Scientist: The target is a DUF3237 family protein from Nitrososphaerota, possibly just one domain of it.

Target sequence: MGLGEKLFEEAGKITAFKVIKVHPFEGTTTEVTFRSDIRGIGRFPNGKNVASGTMTKYPHGIIDAAWQGTLTTEHGEEFMWWGHEKSGVLKDGKIRGLNIVTGFTNSENLSWMNKLIIVVELAASVYSDEFCATAYEWSIAAG

Starting nanobody, numbered sequentially along the chain: EVQLVESGGGLVQAGGSLRLSCVASGITRLSNFMAWYRQPPGNERDWVATIMFSFTNYADSVKGRFTVSRDNAKNTLYLQMNSLEPEDTATYYCWDYYFDIWGQGTLVTVSS

A model of the two together, with the target as the first chain:
Amino acid sequence: MGLGEKLFEEAGKITAFKVIKVHPFEGTTTEVTFRSDIRGIGRFPNGKNVASGTMTKYPHGIIDAAWQGTLTTEHGEEFMWWGHEKSGVLKDGKIRGLNIVTGFTNSENLSWMNKLIIVVELAASVYSDEFCATAYEWSIAAG
Amino acid sequence: EVQLVESGGGLVQAGGSLRLSCVASGITRLSNFMAWYRQPPGNERDWVATIMFSFTNYADSVKGRFTVSRDNAKNTLYLQMNSLEPEDTATYYCWDYYFDIWGQGTLVTVSS
């Protein structure tokens, strides 16, 4: 078991946020939306992603988030997905972490994606509303 | 590390206006996610306003009277306070959400 093939690269931008709970010691929770472009690698399709989620930032730069979204491929197929993110704020203002994603599609051409466990390595910054990511398959039966 | 320094506090009559500033110093700059808090005498710190990129949010008690903004060229966060009321009397703090750093505070006193 382990990281398998690279599935896609992603470039995205935060499009909205709303503060839900503010607590300097227990964490601040926001509702966040983003949009991104997906550049598929191998058989993973190109497309555009729209997502929303709840992000909680804890003291010392720890971030948890729960995401849901829809990837619409360049051919109009949809992949609905759900993710859980753990990330951290580094001393230089970089944000690094992982989003673990699973999803579902009714597309016969993309039905292979229904079995994926996707590990998304994200890179962001405290100075920008943009982020990028690289995603890999987590193979249960890789071998 | 980022150090935050507030300024612009003082004594003002009710109905007046005041503009607070928060400057990041040292080797870095304000992050994209900043907030203002205030601590009235003898009370806990209360959230006032948040700015994340171009998005702003306000506590209900200050909506329409306070405006948070930033000037990236000057690395400065602002809080414009209009129509001040005696209950706005507090020490005002800026807070960098990502670095979890507070300023020392600046006192605002609103007299009736």
């Amino acid at each position: 078991m382990g990281l398998g093939e690279k599935l896609f690269e992603e470039a995205g931008k935060i499009t909205a946020f709303k503060v839900i709970k503010v607590h300097p010691f227990e964490g601040t929770t926001t509702e966040v939306t983003f949009r991104s472009d997906i550049r598929g690698i191998g058989r993973f399709p190109n497309g555009k992603n729209v997502a929303s989620g709840t992000m909680t930032k804890y003291p010392h730069g720890i971030i948890d988030a729960a995401w849901q979204g829809t990837l619409t491929t360049e051919h109009g197929e949809e992949f609905m997905w759900w993710g859980h993110e753990k990330s951290g704020v580094l001393k230089d203002g970089k944000i690094r972490g992982l989003n673990i994603v699973t999803g579902f599609t009714n597309s016969e051409n993309l039905s292979w994606m229904n079995k994926l466990i996707i590990v998304v390595e994200l890179a962001a910054s405290v100075y920008s509303d943009e982020f990028c990511a690289t995603a890999y398959e987590w193979s249960i039966a890789a071998g | 590390e980022v150090q935050l320094v507030e300024s612009g506090g003082g004594l003002v009559q009710a109905g007046g206006s005041l503009r607070l500033s928060c400057v990041a110093s040292g080797i870095t700059r304000l992050s994209n996610f900043m907030a203002w808090y205030r601590q009235p005498p003898g009370n806990e710190r209360d959230w006032v306003a948040t700015i994340m990129f171009s998005f702003t949010n306000y506590a209900d008690s200050v909506k329409g009277r306070f405006t948070v903004s930033r000037d990236n060229a000057k690395n400065t966060l602002y809080l414009q306070m209009n129509s001040l009321e005696p209950e706005d009397t507090a020490t005002y703090y800026c807070w960098d959400y990502y670095f979890d750093i507070w300023g020392q505070g600046t006192l605002v006193t609103v007299s009736s």

Colleague: Every structure and outcome here is a computed prediction, with no lab measurement behind it.

Scientist: How would you describe the impact of F33W with S54R on binding?

Colleague: Positive, the predictions suggest. In CDR1, Phe33 touches target Thr30, while the larger Trp33 also reaches Met55 and Lys57. In CDR2, Ser54 has no steady contact, whereas Arg54 forms a salt bridge with target Asp129 and hydrogen-bonds to Ile14's backbone, though it sits near the like-charged Lys13. Binder Asp100 also gains a salt bridge to target Lys57. Either swap could be responsible, and both enter the reference, our best design so far.

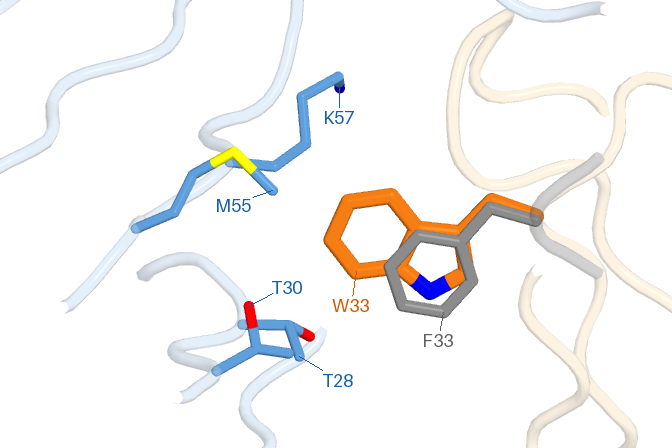
F33W near target Thr28, Thr30, Met55 and Lys57, with the old side chain gray, the new one orange and target residues blue. Throughout, dashed lines are the polar contacts of just the one model drawn; some don't hold up in repeat predictions, and the text doesn't count them.

Scientist: Is W33E plus M52W a gain, a loss or neutral?

Colleague: A large predicted loss, with no reliable binding position. Glu33 replaces the broad ring lying against target Thr30, Met55 and Lys57 with a small charged group. Trp52 adds bulk where Met52 meets target Phe17. Lost packing or crowding could explain it.

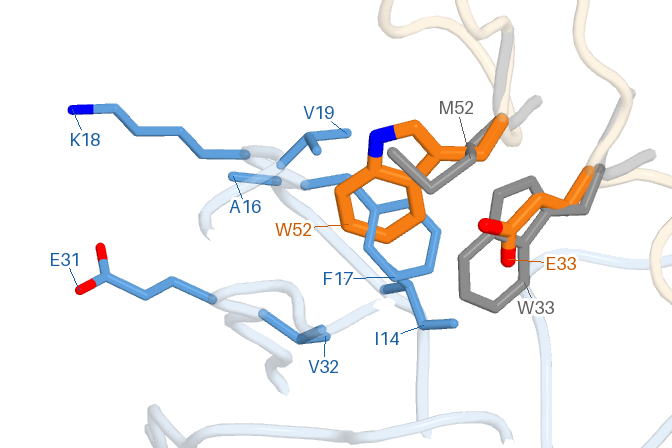
W33E and M52W overlaid on the reference's pose, near target Ile14, Ala16, Phe17, Lys18, Val19, Glu31 and Val32.

Scientist: Good or bad for binding: S31I, N32L and D100Y together?

Colleague: Very bad, as modelled, and the complex becomes uncertain. In the reference, Ser31 and Asn32 sit against the target's Val126–Tyr127 loop. CDR3's Asp100 pairs with target Lys57 and hydrogen-bonds to His60's backbone. Tyrosine cannot form that salt bridge, but three simultaneous swaps leave the blame unclear.

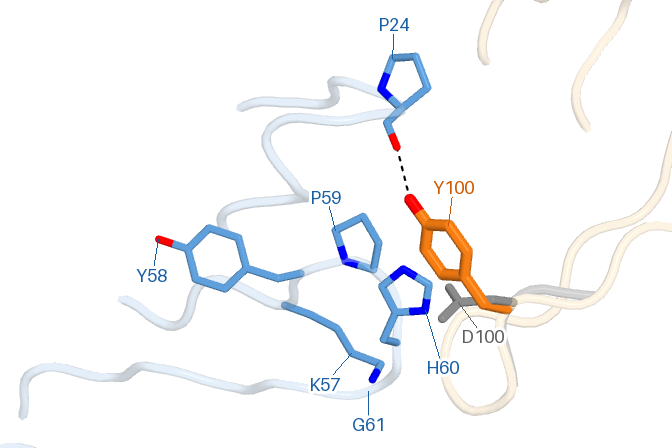
D100Y near target Pro24, Lys57, Tyr58, Pro59, His60 and Gly61.

Scientist: Is N32L alone harmful or helpful?

Colleague: Helpful, in the prediction. Leu32 keeps Asn32's backbone hydrogen bond to target Val126 and its contact with Tyr127, and adds Ser128, which binder Phe53 stops touching. A nonpolar side chain may fit better beside the target's aromatic ring. This becomes the reference, and suggests the preceding loss comes from S31I or D100Y.

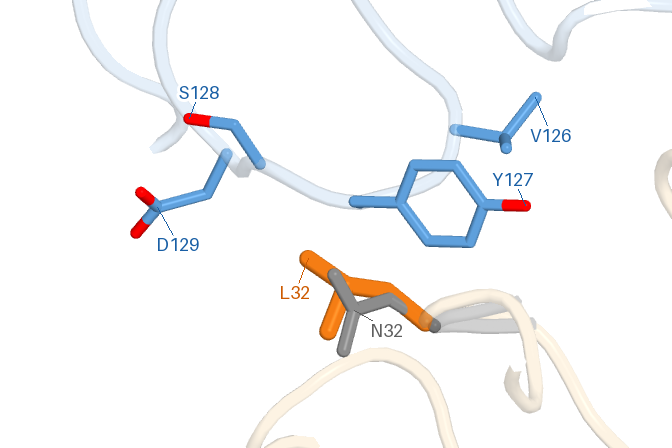
N32L beside target Val126, Tyr127, Ser128 and Asp129.

Scientist: So if I introduce D100N, does binding go down?

Colleague: Yes, predicted binding drops sharply, and no dependable pose emerges. Asp100 pairs with target Lys57, touches Pro59 and hydrogen-bonds to the backbone of His60 and Gly61. Asparagine is nearly the same size but neutral, so the negative charge probably matters.

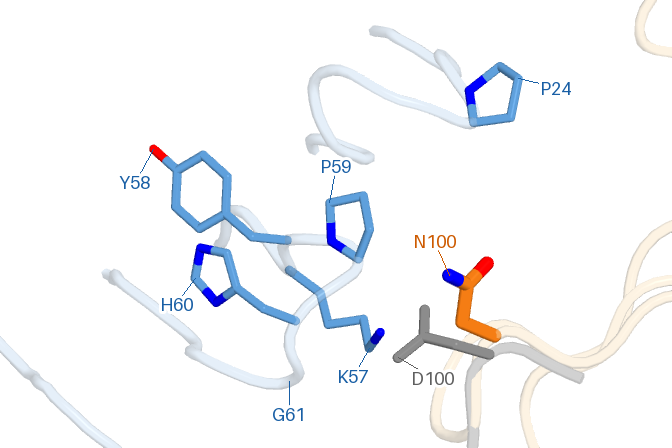
D100N near target Pro24, Lys57, Tyr58, Pro59, His60 and Gly61.

Scientist: Any binding benefit from F55W with N57Y?

Colleague: None, the pair is a serious predicted liability. Trp55 covers the same target strand as Phe55, Ile14 through Phe17. Tyr57 trades Asn57's hydrogen bond to the target's Val19 backbone for one to Phe17. Binder Trp47 and Thr50 lose Val19 too, so the extra bulk may push this face away.

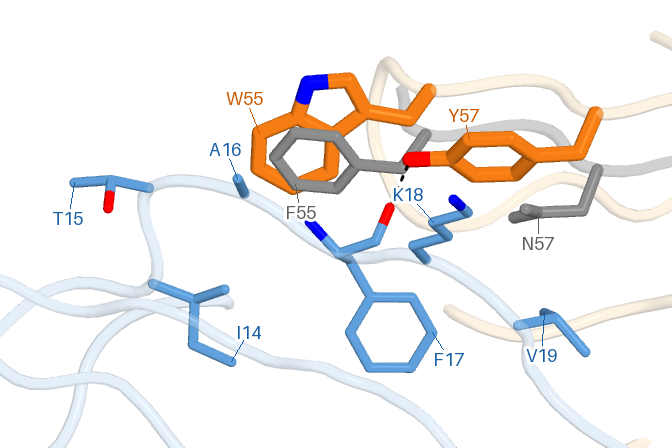
F55W and N57Y along target Ile14 through Val19.

Scientist: What impact does F99Q have?

Colleague: Negative, most likely. Phe99 in CDR3 rests against target Gly93, Val126 and Tyr127, while Gln99 only grazes Tyr127. Binder Tyr98 also loses target Val89. A polar amide seems a poor substitute on this largely hydrophobic patch.

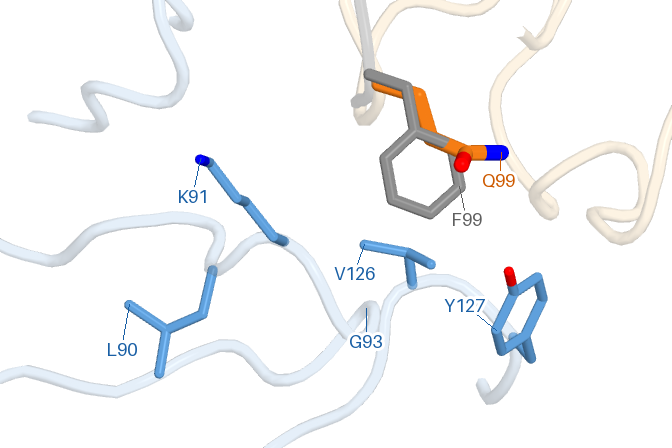
F99Q near target Leu90, Lys91, Gly93, Val126 and Tyr127.

Scientist: How would you label R29H: gain, loss or neutral?

Colleague: A large computed loss. Both Arg29 and His29 in CDR1 touch target Tyr127, so the contacts don't explain it. Arginine's reach, or its positive charge beside the ring, may matter.

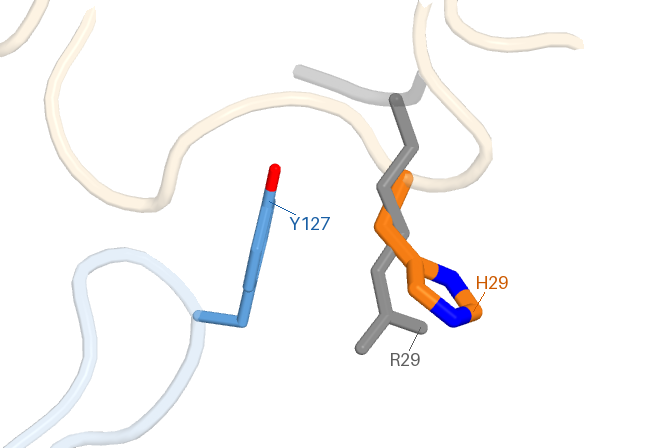
R29H beside target Tyr127.

Scientist: Is Y97R good or bad?

Colleague: Very bad, by prediction, with no trustworthy pose. Tyr97 in CDR3 touches target Thr28, and its backbone hydrogen-bonds to target Lys57. Arginine would bring a positive charge near that lysine, possibly repelling it or competing for binder Asp100.

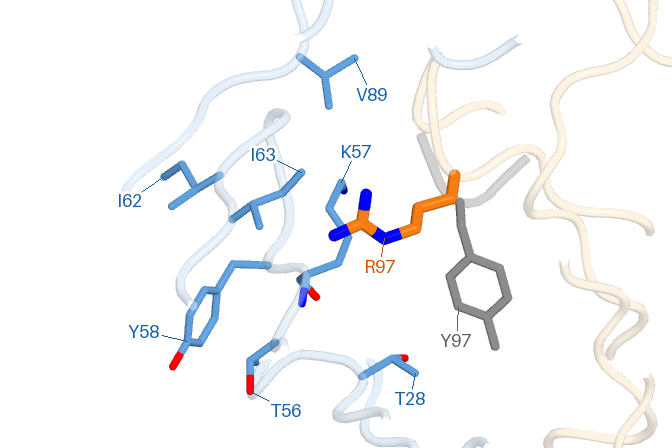
Y97R overlaid on the reference's pose, near target Thr28, Thr56, Lys57, Tyr58, Ile62, Ile63 and Val89.

Scientist: Does N57H with D100G harm or help?

Colleague: It harms predicted binding considerably. Like tyrosine, His57 hydrogen-bonds to the backbone of target Phe17 instead of Val19, and binder Trp47 again loses Val19. Gly100 gives up the salt bridge and scarcely meets target Lys57. Both swaps plausibly contribute.

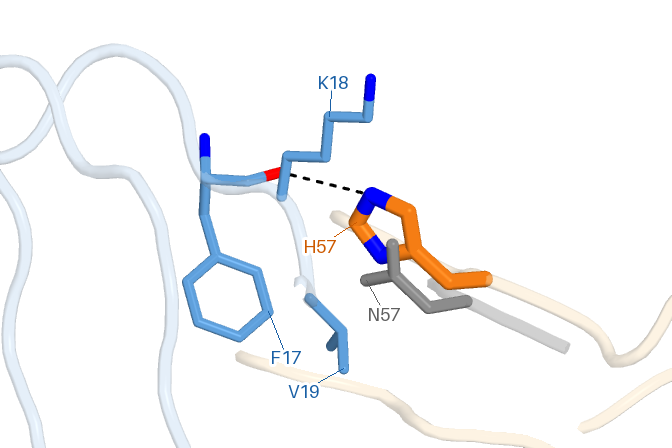
N57H beside target Phe17, Lys18 and Val19.

Scientist: If I introduce R29W and F99N, does binding fall?

Colleague: Yes, steeply in the prediction, which cannot place the nanobody with confidence. The swaps replace two residues touching target Tyr127, and Phe99 also covers Gly93 and Val126. Earlier single swaps at each position fare poorly, so either could be at fault.

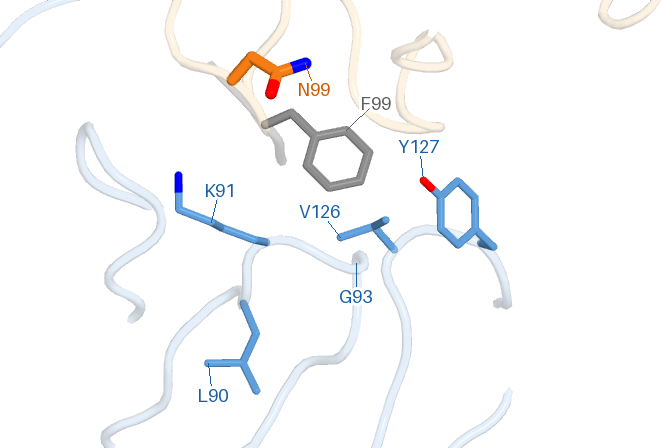
F99N near target Leu90, Lys91, Gly93, Val126 and Tyr127.

Scientist: Any benefit from combining S31T, M52F and Y97I?

Colleague: Yes, a large predicted benefit. Thr31 keeps Ser31's contact with target Val126. Phe52 retains Met52's contact with target Phe17 and adds Ile14, perhaps filling that hydrophobic surface better. Ile97 loses target Thr28 but preserves the backbone hydrogen bond to Lys57, so a ring appears unnecessary there. Framework Tyr37 also gains a hydrogen bond to the target's Val22 backbone. No swap can be singled out, and all three join the reference.

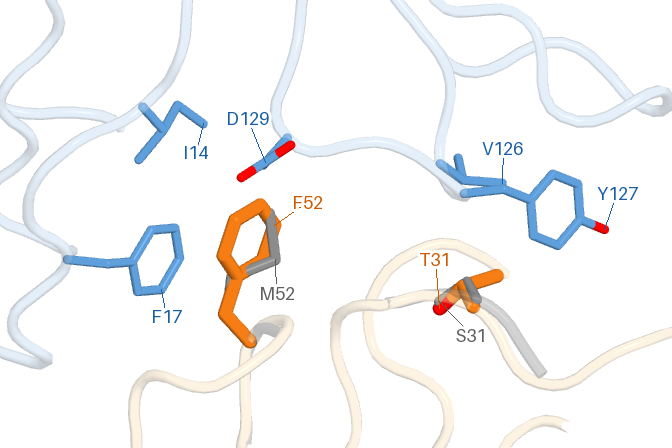
M52F and S31T near target Ile14, Phe17, Val126, Tyr127 and Asp129.

Scientist: How would you describe the effect of L30I with D100G?

Colleague: Negative, as computed. Leu30 and Ile30 both just brush target Tyr127. Gly100 loses Asp100's salt bridge to target Lys57 and its hydrogen bond to His60's backbone. Given D100N, that is the likelier cause, although binder Tyr98 picks up a backbone hydrogen bond to Lys57.

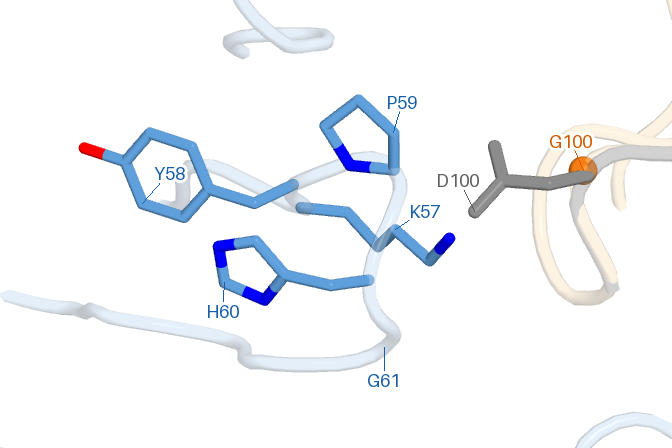
D100G near target Lys57, Tyr58, Pro59, His60 and Gly61.

Scientist: Gain, loss or neutral for W33Y?

Colleague: A large predicted loss. Trp33 spans target Phe17, Thr28, Thr30, Met55 and Lys57. Tyr33 instead lands on target Glu130, Phe131 and Cys132, meaning the modelled pose has shifted. Tryptophan's broad double ring probably helps hold the nanobody in place.

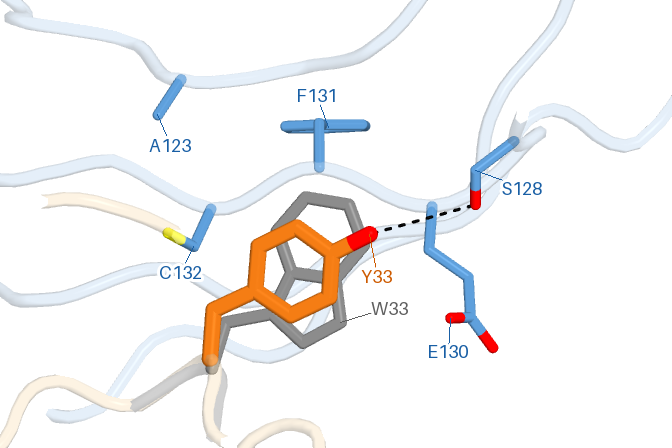
W33Y with the reference binder overlaid on the new pose, near target Ala123, Ser128, Glu130, Phe131 and Cys132.

Scientist: Good or bad: L30M with T50S?

Colleague: Neither, as predicted binding stays about level. Met30, like Leu30, hardly reaches target Tyr127. Thr50 contacts target Val19 and Val22, whereas Ser50, lacking the methyl group, only skims Val19. New contacts, including binder Trp95 on target Val22, may compensate. The reference stays.

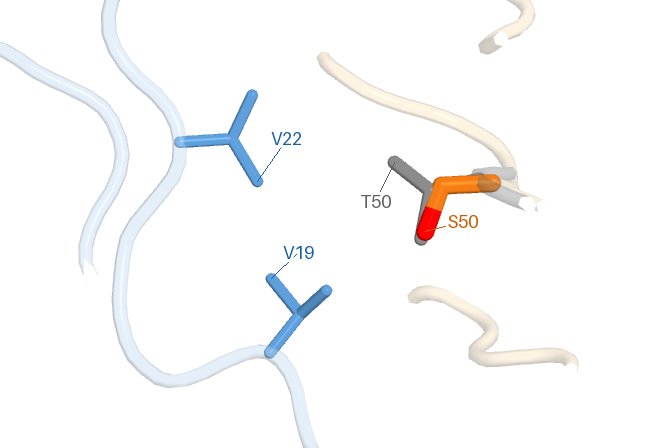
T50S beside target Val19 and Val22.

Scientist: Which design comes out best overall?

Colleague: The one carrying S31T, N32L, F33W, M52F, S54R and Y97I. It has a confidently modelled interface and is predicted to bind far better than the start.

Its sequence: EVQLVESGGGLVQAGGSLRLSCVASGITRLTLWMAWYRQPPGNERDWVATIFFRFTNYADSVKGRFTVSRDNAKNTLYLQMNSLEPEDTATYYCWDIYFDIWGQGTLVTVSS

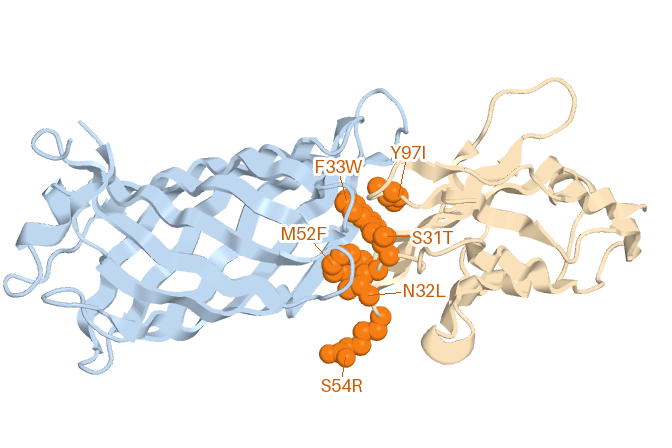
The final complex, with the target pale blue, the binder pale orange and side chains that differ from the start as orange spheres.

Scientist: What does this target want from a binder?

Colleague: The predictions favor broad hydrophobic coverage with a few well-placed polar links. Single swaps support tryptophan at binder position 33, over target Thr30 and Met55, and aspartate at 100, paired with target Lys57. Around the target's Val126–Tyr127 loop, they support Arg29, Leu32 and Phe99.

With less certainty, they favor Phe52 and Phe55 against target Phe17, a compact Asn57 bonding to the target's Val19 backbone, and an uncharged residue at 97. Binder positions 30 and 50 seem to tolerate conservative swaps. Arg54's contribution is unclear, since its salt bridge is absent from the final model.

The predictions argue against removing the charge at binder position 100, shrinking Trp33, making 99 polar, or placing histidine at 29, arginine at 97 or, probably, a ring at 57.